# Fitting a nanobody to the helix of an MTTase domain

The starting design is a 115-residue nanobody modelled against a helix in the N-terminal MTTase domain of a probable threonylcarbamoyladenosine tRNA methylthiotransferase from Pyrococcus horikoshii. Nothing here was measured in a laboratory: both structures and binding effects are computed predictions.

Target sequence: VKVYIENYGCARNRADGEIMAALLYLSGHEIVESPEESEIVVVNSCAVKDPTERKIARRIRELLDNGKKVIVTGCLPHVNPDVIDERVSAILGVKSIDRIVQAVEYAMR

Starting nanobody: QLQLVESGGGLVQAGGSMRLSCAASRNSSRFVMGWHRQAPGKQRELVAKIFRDYIVYADSVKGRFTISRDNTKNTVYLQMNSLKVEDTAVYYCAAFRFSISKEYWGQGTQVTVSS

A model of the two together, with the target as the first chain:
């Protein structure tokens, strides 16, 4: 499956994105360089309030409206789960990023 | 920028064991490390991959081969047991890291299994 990882936030969050990419690559999935090439977008956020949170919520909606499957990871689910569009395929908190492969496989049915 | 050097290959009798090593020239802890092999006339195929505690094996070697790594030595190992003639191939060490979209390959080491 072609997966794009969209990272928002700090160096720690980028490191989590690298871990998820490595796990997906290990499992035979393809990490692509753009959301257009992908079937699934992982939105990985070191979530904060204010404009960044609103930007991420809007981006999730945009991806879903464009027919992408979306998995939300990182801090946003812990900080403000109510802003996450109900149509996302899976939500992983910071302690669950090691489950990204199962989430991608679930999103694909 | 990352150099990979395989060692440990050679000739071994069927049913025997052999251990390959792959030394990386720098810290490889953020890389997915792995072994691939290419038999004469065949396409290169995955043997095993490792990242942290996560491991994947090709079906043809599962139960016989074990991949491991020592991050303090920047080295990945492939323990090959119950070797078969069909395991004869050049074995390549590989490393991949997403943040730089780069695959690095070693020069390969020959493993020949005689009956």
């Amino acid at each position: 499956v072609k997966v794009y990882i969209e990272n928002y936030g700090c160096a720690r969050n980028r490191a989590d994105g690298e871990i998820m990419a490595a796990l997906l690559y290990l499992s035979g999935h393809e990490i692509v360089e753009s959301p257009e090439e992908s079937e699934i977008v992982v939105v990985n956020s070191c979530a904060v309030k204010d404009p960044t949170e609103r930007k991420i919520a809007r981006r999730i909606r945009e991806l879903l409206d464009n027919g992408k499957k979306v998995i939300v990871t990182g801090c946003l689910p812990h900080v403000n789960p109510d802003v996450i569009d109900e149509r996302v395929s899976a939500i992983l908190g910071v302690k669950s990023i090691d489950r990204i492969v199962q989430a991608v496989e679930y999103a694909m049915r | 920028q990352l150099q990979l050097v395989e060692s440990g290959g050679g000739l071994v009798q069927a049913g025997g064991s052999m251990r390959l090593s792959c030394a990386a020239s720098r810290n490889s802890s953020r890389f997915v490390m792995g072994w691939h092999r290419q038999a004469p006339g065949k396409q290169r195929e995955l043997v095993a991959k490792i990242f942290r505690d996560y491991i994947v094996y090709a079906d043809s070697v599962k139960g016989r081969f074990t991949i491991s790594r020592d991050n303090t030595k920047n080295t990945v190992y492939l323990q090959m047991n119950s070797l078969k003639v069909e395991d004869t191939a050049v074995y390549y060490c590989a490393a991949f890291r997403f943040s730089i979209s780069k695959e690095y390959w070693g020069q390969g080491t020959q493993v020949t299994v005689s009956s």

Numbering is sequential along each chain and follows no antibody scheme. From CDR1, the binder's V32 rests on target A22 and Y25. In CDR2, F51 covers target I19 and A22, Y54 meets L23, and V56 meets L26. Binder K49 also lies against L26 and hydrogen-bonds to the backbone of Y25.

In CDR3, F96 contacts target Y25, and F98 contacts A21 and I31. Binder R97 forms a salt bridge with target E18, while S99 and E103 hydrogen-bond to E18 and Y25, respectively.

Each candidate is made from, and compared with, the incumbent, the best design so far. All substitutions are in the binder.

## 1. V32F and R97H

Combining V32F with R97H lowers predicted affinity. Phenylalanine adds bulk where valine meets target A22 and Y25, while the shorter, mostly neutral histidine is a poor substitute in the salt bridge to E18. The candidate has no reliable pose, and either substitution could be responsible.

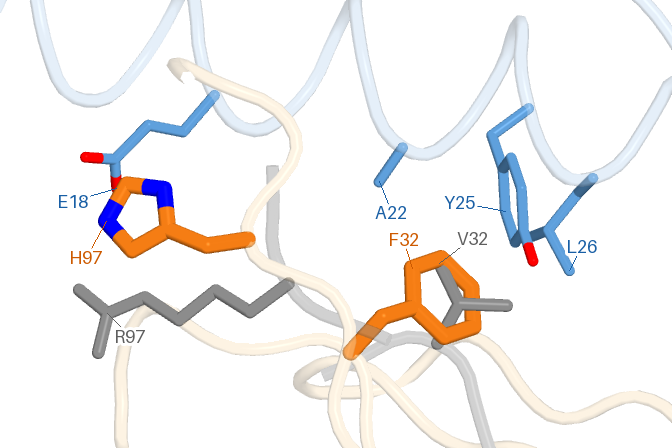
V32F and R97H near target E18, A22, Y25 and L26, with old side chains in gray, new ones in orange and target residues in blue. The close-ups each come from a single predicted structure, whose polar contacts are dashed; the description keeps to bonds found in a majority of the models.

## 2. V32L and E103Y

The pair V32L and E103Y is disfavored by the calculation. Both original residues contact target Y25, valine by packing and glutamate by a hydrogen bond. Enlarging both may disturb the fit around that ring, but the new complex is too uncertain to tell.

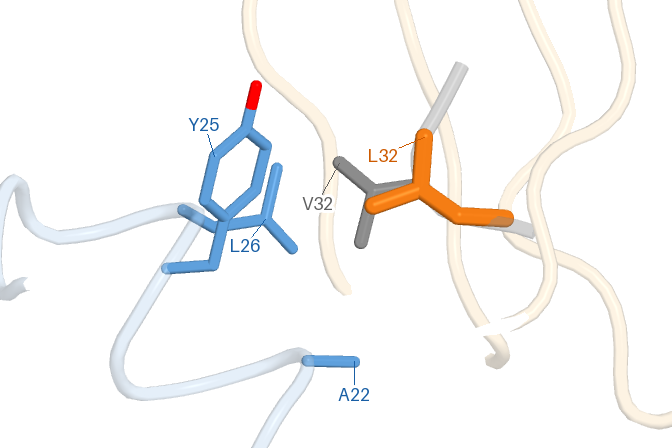
V32L beside target A22, Y25 and L26.

## 3. V56W

With V56W, predicted binding is reduced. A large indole replaces the compact valine resting on target L26. No dependable pose emerges, so the contacts cannot explain the loss.

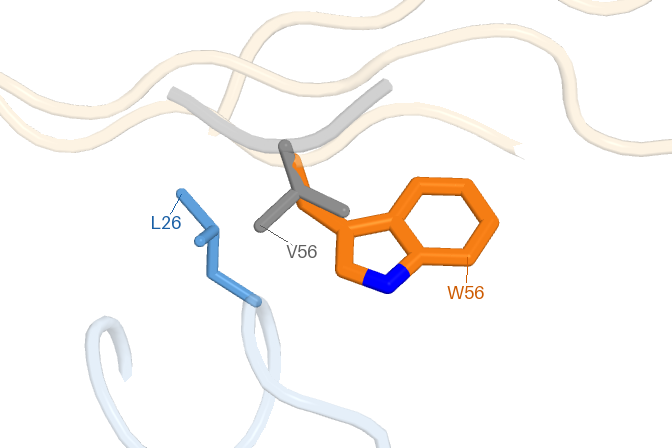
V56W next to target L26.

## 4. Y54L

The modelled interface deteriorates with Y54L. Tyrosine lies against target L23, and leucine, although hydrophobic, may lack the reach and flat surface to replace it. That remains an inference, since the candidate cannot be placed with confidence.

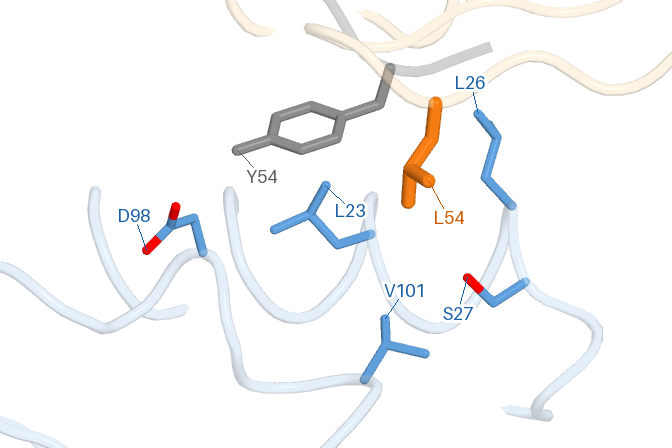
Y54L with target L23, L26, S27, D98 and V101.

## 5. V32Y

V32Y is inferior by the score, leaving the starting design as the incumbent. The new pose is unresolved, but the space valine occupies against target A22 and Y25 may be too tight for an aromatic ring.

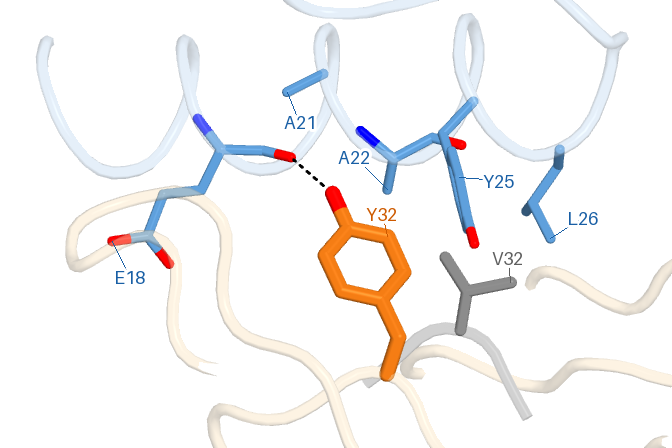
V32Y among target E18, A21, A22, Y25 and L26.

## 6. R30D and F96W

Predicted affinity is higher with R30D and F96W, and both are carried forward. Where phenylalanine meets only target Y25, tryptophan spans A21, Y25 and I31, bridging the helix and a neighboring loop. Binder R30 only grazes target E18, and its replacement makes no lasting contact.

The indole's broader nonpolar coverage is a plausible source of the gain, although the pairing prevents assigning credit to either substitution.

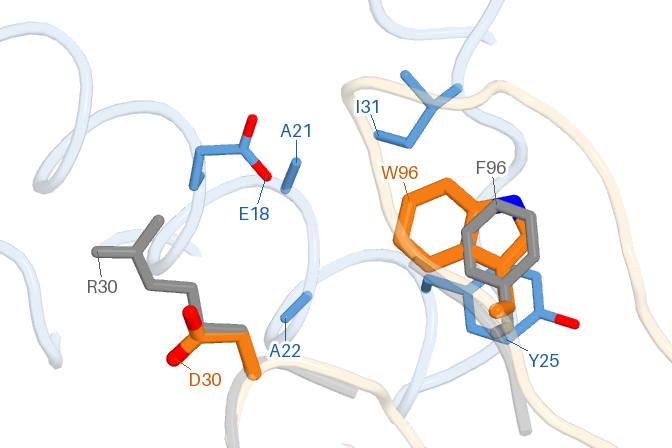
F96W and R30D with target E18, A21, A22, Y25 and I31.

## 7. K49L and W96M

Together, K49L and W96M reduce predicted binding. Leucine gives up lysine's hydrogen bond to the target Y25 backbone and its packing on Y25 and L26, touching A22 instead. Methionine keeps target Y25 but loses A21 and I31.

The nanobody also shifts. Its L46, F51 and Y54 pick up target L26, A15 and I19, respectively, while V32 leaves A22 and Y25, and F51 leaves A22. The replaced side chains may help hold the binder in register along the helix.

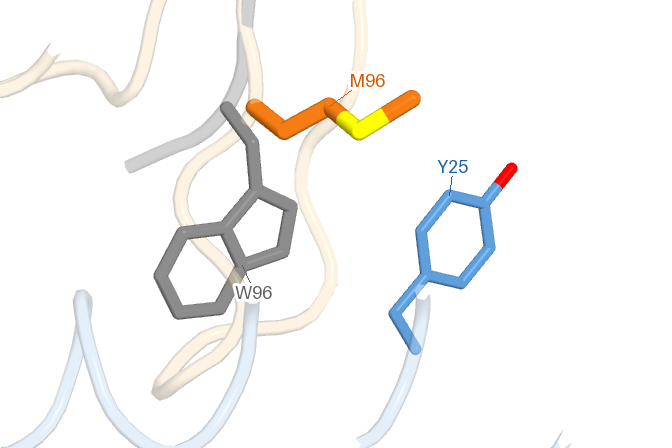
W96M beside target Y25, with the old binder laid onto the new pose.

## 8. K49D

K49D is strongly disfavored by the calculation. Lysine donates a hydrogen bond to the target Y25 backbone and lays its carbon chain against Y25 and L26. Short, negatively charged aspartate cannot donate that bond, a likely reason for the loss, though no trustworthy pose is available to check it.

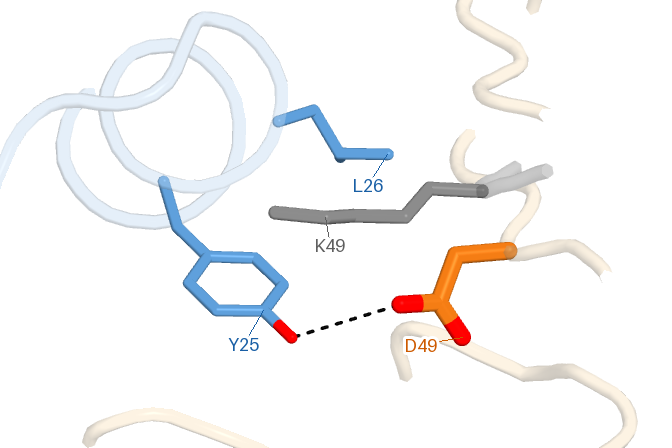
K49D near target Y25 and L26.

## 9. F51M

Predicted affinity is much lower with F51M. In the incumbent, phenylalanine covers target I19, A22 and L23, a hydrophobic patch across adjacent helical turns. Flexible methionine may support this patch less well than a rigid ring, although the candidate's placement is uncertain.

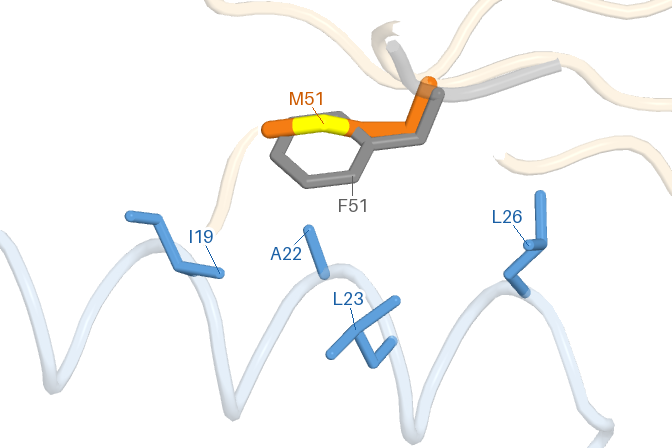
F51M with target I19, A22, L23 and L26.

## 10. K49N and S101N

K49N with S101N leaves predicted binding essentially unchanged, and neither is kept. Binder N49 hydrogen-bonds to the backbone of target L26 instead of Y25 and still lies against L26. N101 turns serine's faint contact with target E33 into a hydrogen bond. Binder V32 and E103 gain packing on target L26 and Y25, respectively.

Asparagine may be tolerated at 49 because it preserves a backbone bond, but S101N could also be offsetting a loss.

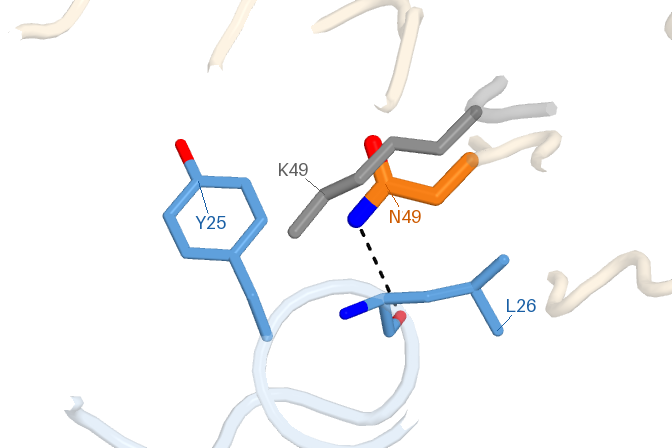
K49N beside target Y25 and L26.

## 11. V56W and S101K

The candidate carrying V56W and S101K is about level with the incumbent, which stays. Tryptophan contacts target L26 just as valine does. Lysine, like serine, only brushes target E33, despite their opposite charges.

V56W alone is disfavored in the starting design, so its effect seems to depend on context, whether S101K or the inherited R30D and F96W.

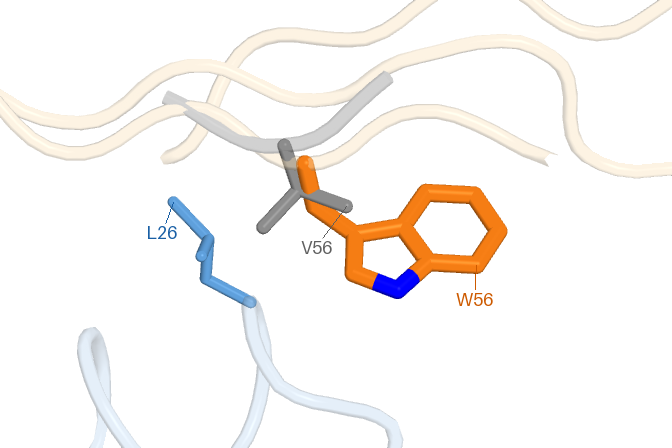
V56W against target L26.

## 12. K49L

On its own, K49L makes the modelled interface deteriorate sharply. Leucine retains contact with target L26 but cannot hydrogen-bond to the Y25 backbone, and binder E103 loses its bond to Y25 too. New hydrogen bonds from the binder's F98 backbone to target E18, and from S101 to E33, evidently do not compensate.

Alongside the aspartate and asparagine results, this suggests that position 49 needs a hydrogen-bond donor.

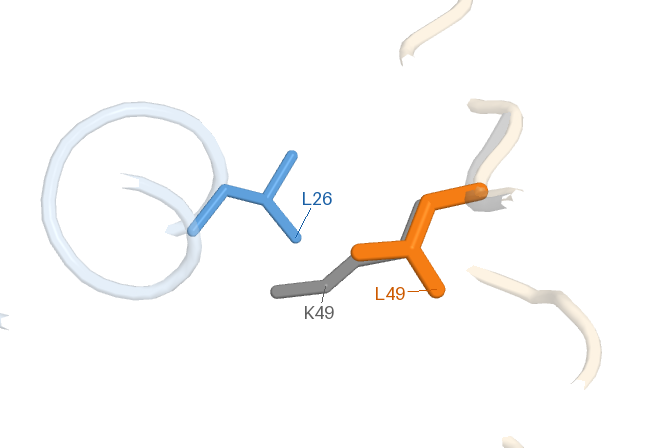
K49L near target L26, with the old binder laid onto the new pose.

## 13. I55L

I55L makes little difference to predicted affinity and is not retained. Isoleucine skims target L26, while leucine has no persistent partner. Binder V32 and F51 gain contacts with L26 without a clear benefit. Position 55 appears peripheral enough to tolerate this conservative exchange.

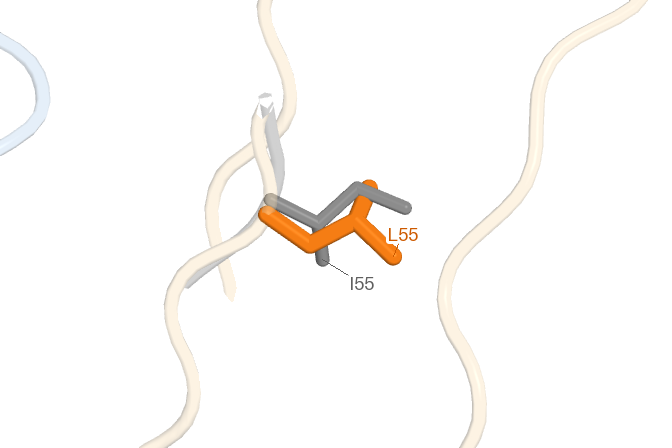
I55L, with no target residue close enough to be drawn.

## 14. V32A

The calculation disfavors V32A. Alanine still touches target Y25 but no longer reaches A22. Binder F51, W96 and E103 add packing on target L26, A22 and Y25, respectively, without making up the difference. Since tyrosine also fares worse here, valine's size and branched shape seem well matched to the space.

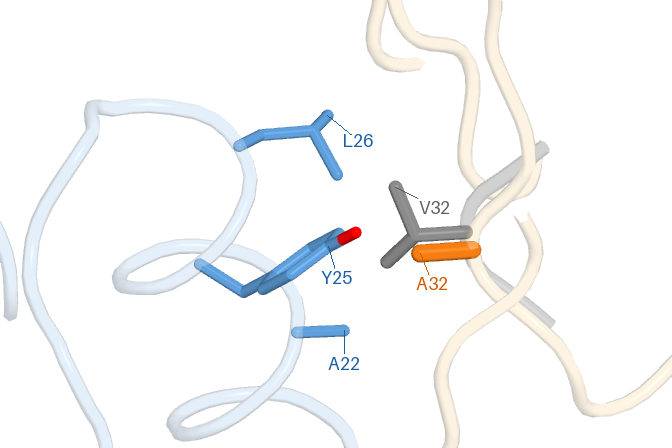
V32A facing target A22, Y25 and L26.

## 15. Y54L and S101A

Predicted binding is reduced when Y54L accompanies S101A. The incumbent's tyrosine spans target L23 and L26, whereas leucine reaches only L26, which binder F51 now contacts as well. Alanine remains as marginal to target E33 as serine. Losing L23 is a plausible cause, consistent with the result for Y54L alone.

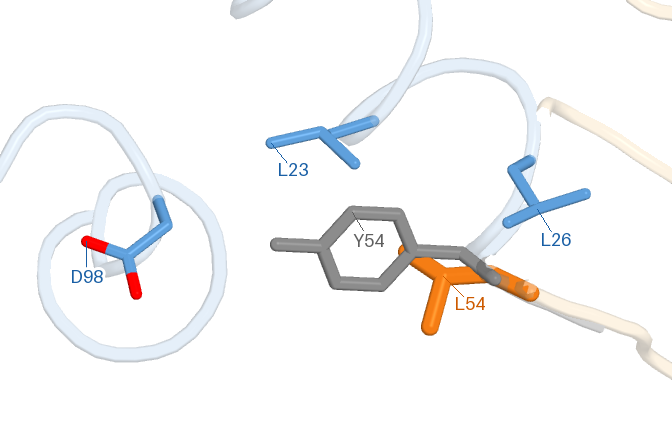
Y54L near target L23, L26 and D98.

## 16. V32W and V56I

V32W plus V56I is far inferior by the score. Tryptophan brings the largest side chain to valine's site against target A22 and Y25, while isoleucine adds one carbon beside L26. Crowding at 32 would fit the earlier results, but with two substitutions and no credible pose, the cause stays open.

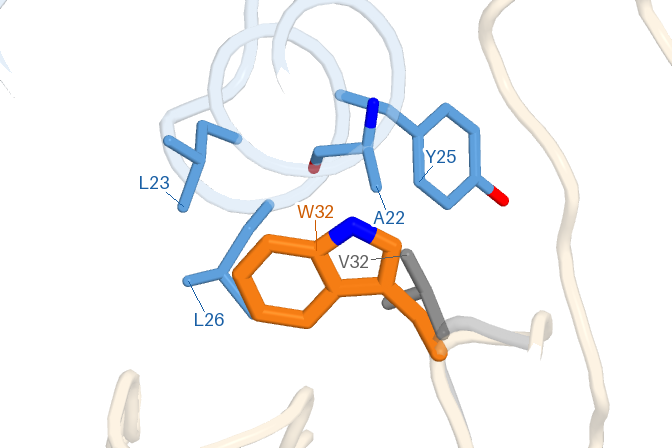
V32W with target A22, L23, Y25 and L26, the variant laid onto the earlier design's pose.

## 17. F51L and Y54R

With F51L and Y54R, predicted affinity falls steeply. The pair removes both aromatic rings covering target I19, A22, L23 and L26 and introduces a charge beside that nonpolar strip. No binding arrangement is convincingly defined, though poorer hydrophobic coverage is a reasonable explanation.

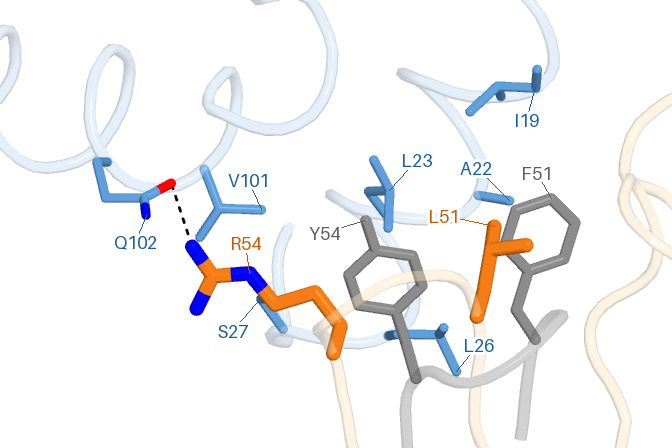
F51L and Y54R with target residues including I19, A22, L23 and L26.

## 18. S101G

The modelled interface improves with S101G, which joins R30D and F96W in the incumbent. Glycine, like serine, hardly engages target E33, but binder E103 gains packing on target Y25.

Glycine's backbone freedom may let CDR3 settle more comfortably. The E103 contact alone is an incomplete explanation, since it also appears in candidates 10 and 14 without an improvement.

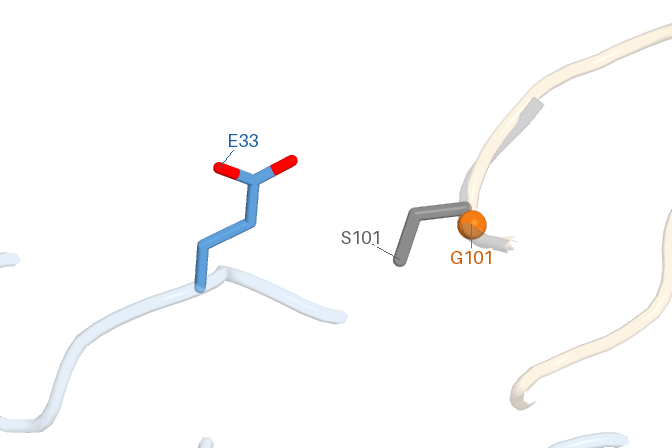
S101G near target E33.

## 19. F98Y and I100E

F98Y and I100E are favored by the calculation, and both are kept. Tyrosine preserves phenylalanine's packing on target E18, A21 and I31 and adds a hydrogen bond to the backbone of I5, in a target strand. Neither residue at binder position 100 makes a sustained contact, and binder R97 loses its salt bridge to E18.

The added hydroxyl offers an appealing explanation, but glutamate also changes the loop's charge and polarity, and their contributions cannot be separated.

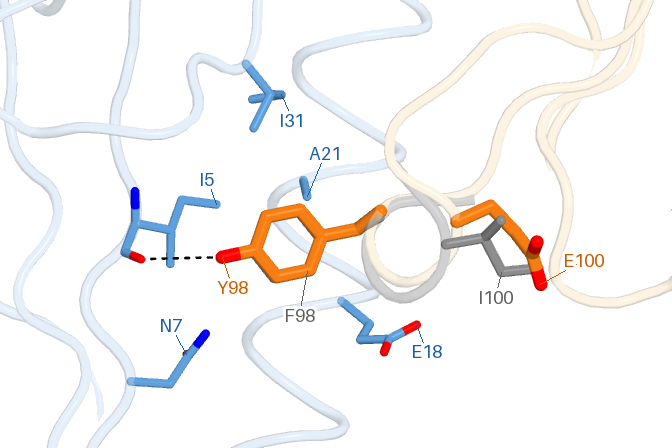
F98Y and I100E with target I5, N7, E18, A21 and I31.

## The final design

The best design overall is: QLQLVESGGGLVQAGGSMRLSCAASRNSSDFVMGWHRQAPGKQRELVAKIFRDYIVYADSVKGRFTISRDNTKNTVYLQMNSLKVEDTAVYYCAAWRYSEGKEYWGQGTQVTVSS

It carries R30D, F96W, F98Y, I100E and S101G. Predicted binding is greatly improved over the start, with moderate confidence in the modelled interface.

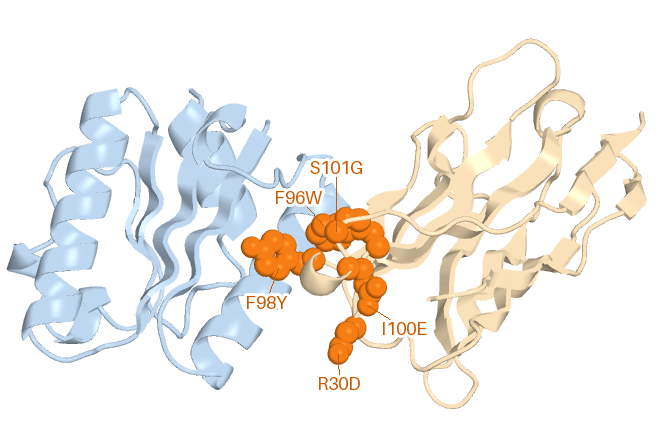
The whole final complex, with the target in pale blue, the binder in pale orange and side chains that differ from the start as orange spheres.

## What this target wants from a binder

The predictions favor close hydrophobic coverage of the target helix from I19 to L26. On the binder, that means a compact valine at 32 against A22 and Y25, and aromatic rings at 51 and 54 across I19, A22, L23 and L26. Binder R52 and V56 add packing on I19 and L26, respectively.

In CDR3, the favored design uses broad aromatics, W96 and Y98, to cover target A21 and I31, although each arrives with a second substitution. Glycine at 101 is favored on its own. Hydrogen bonds complete the fit: a donor at binder 49 and the tyrosine at 98 reach the target backbone, while E103 engages target Y25. The starting salt bridge to target E18 appears dispensable in the final setting.

The calculations argue against enlarging or shrinking binder V32, replacing the rings at 51 and 54 with nonaromatic side chains, or putting an acidic or purely hydrophobic residue at 49. Extra bulk at 56 brings no predicted benefit.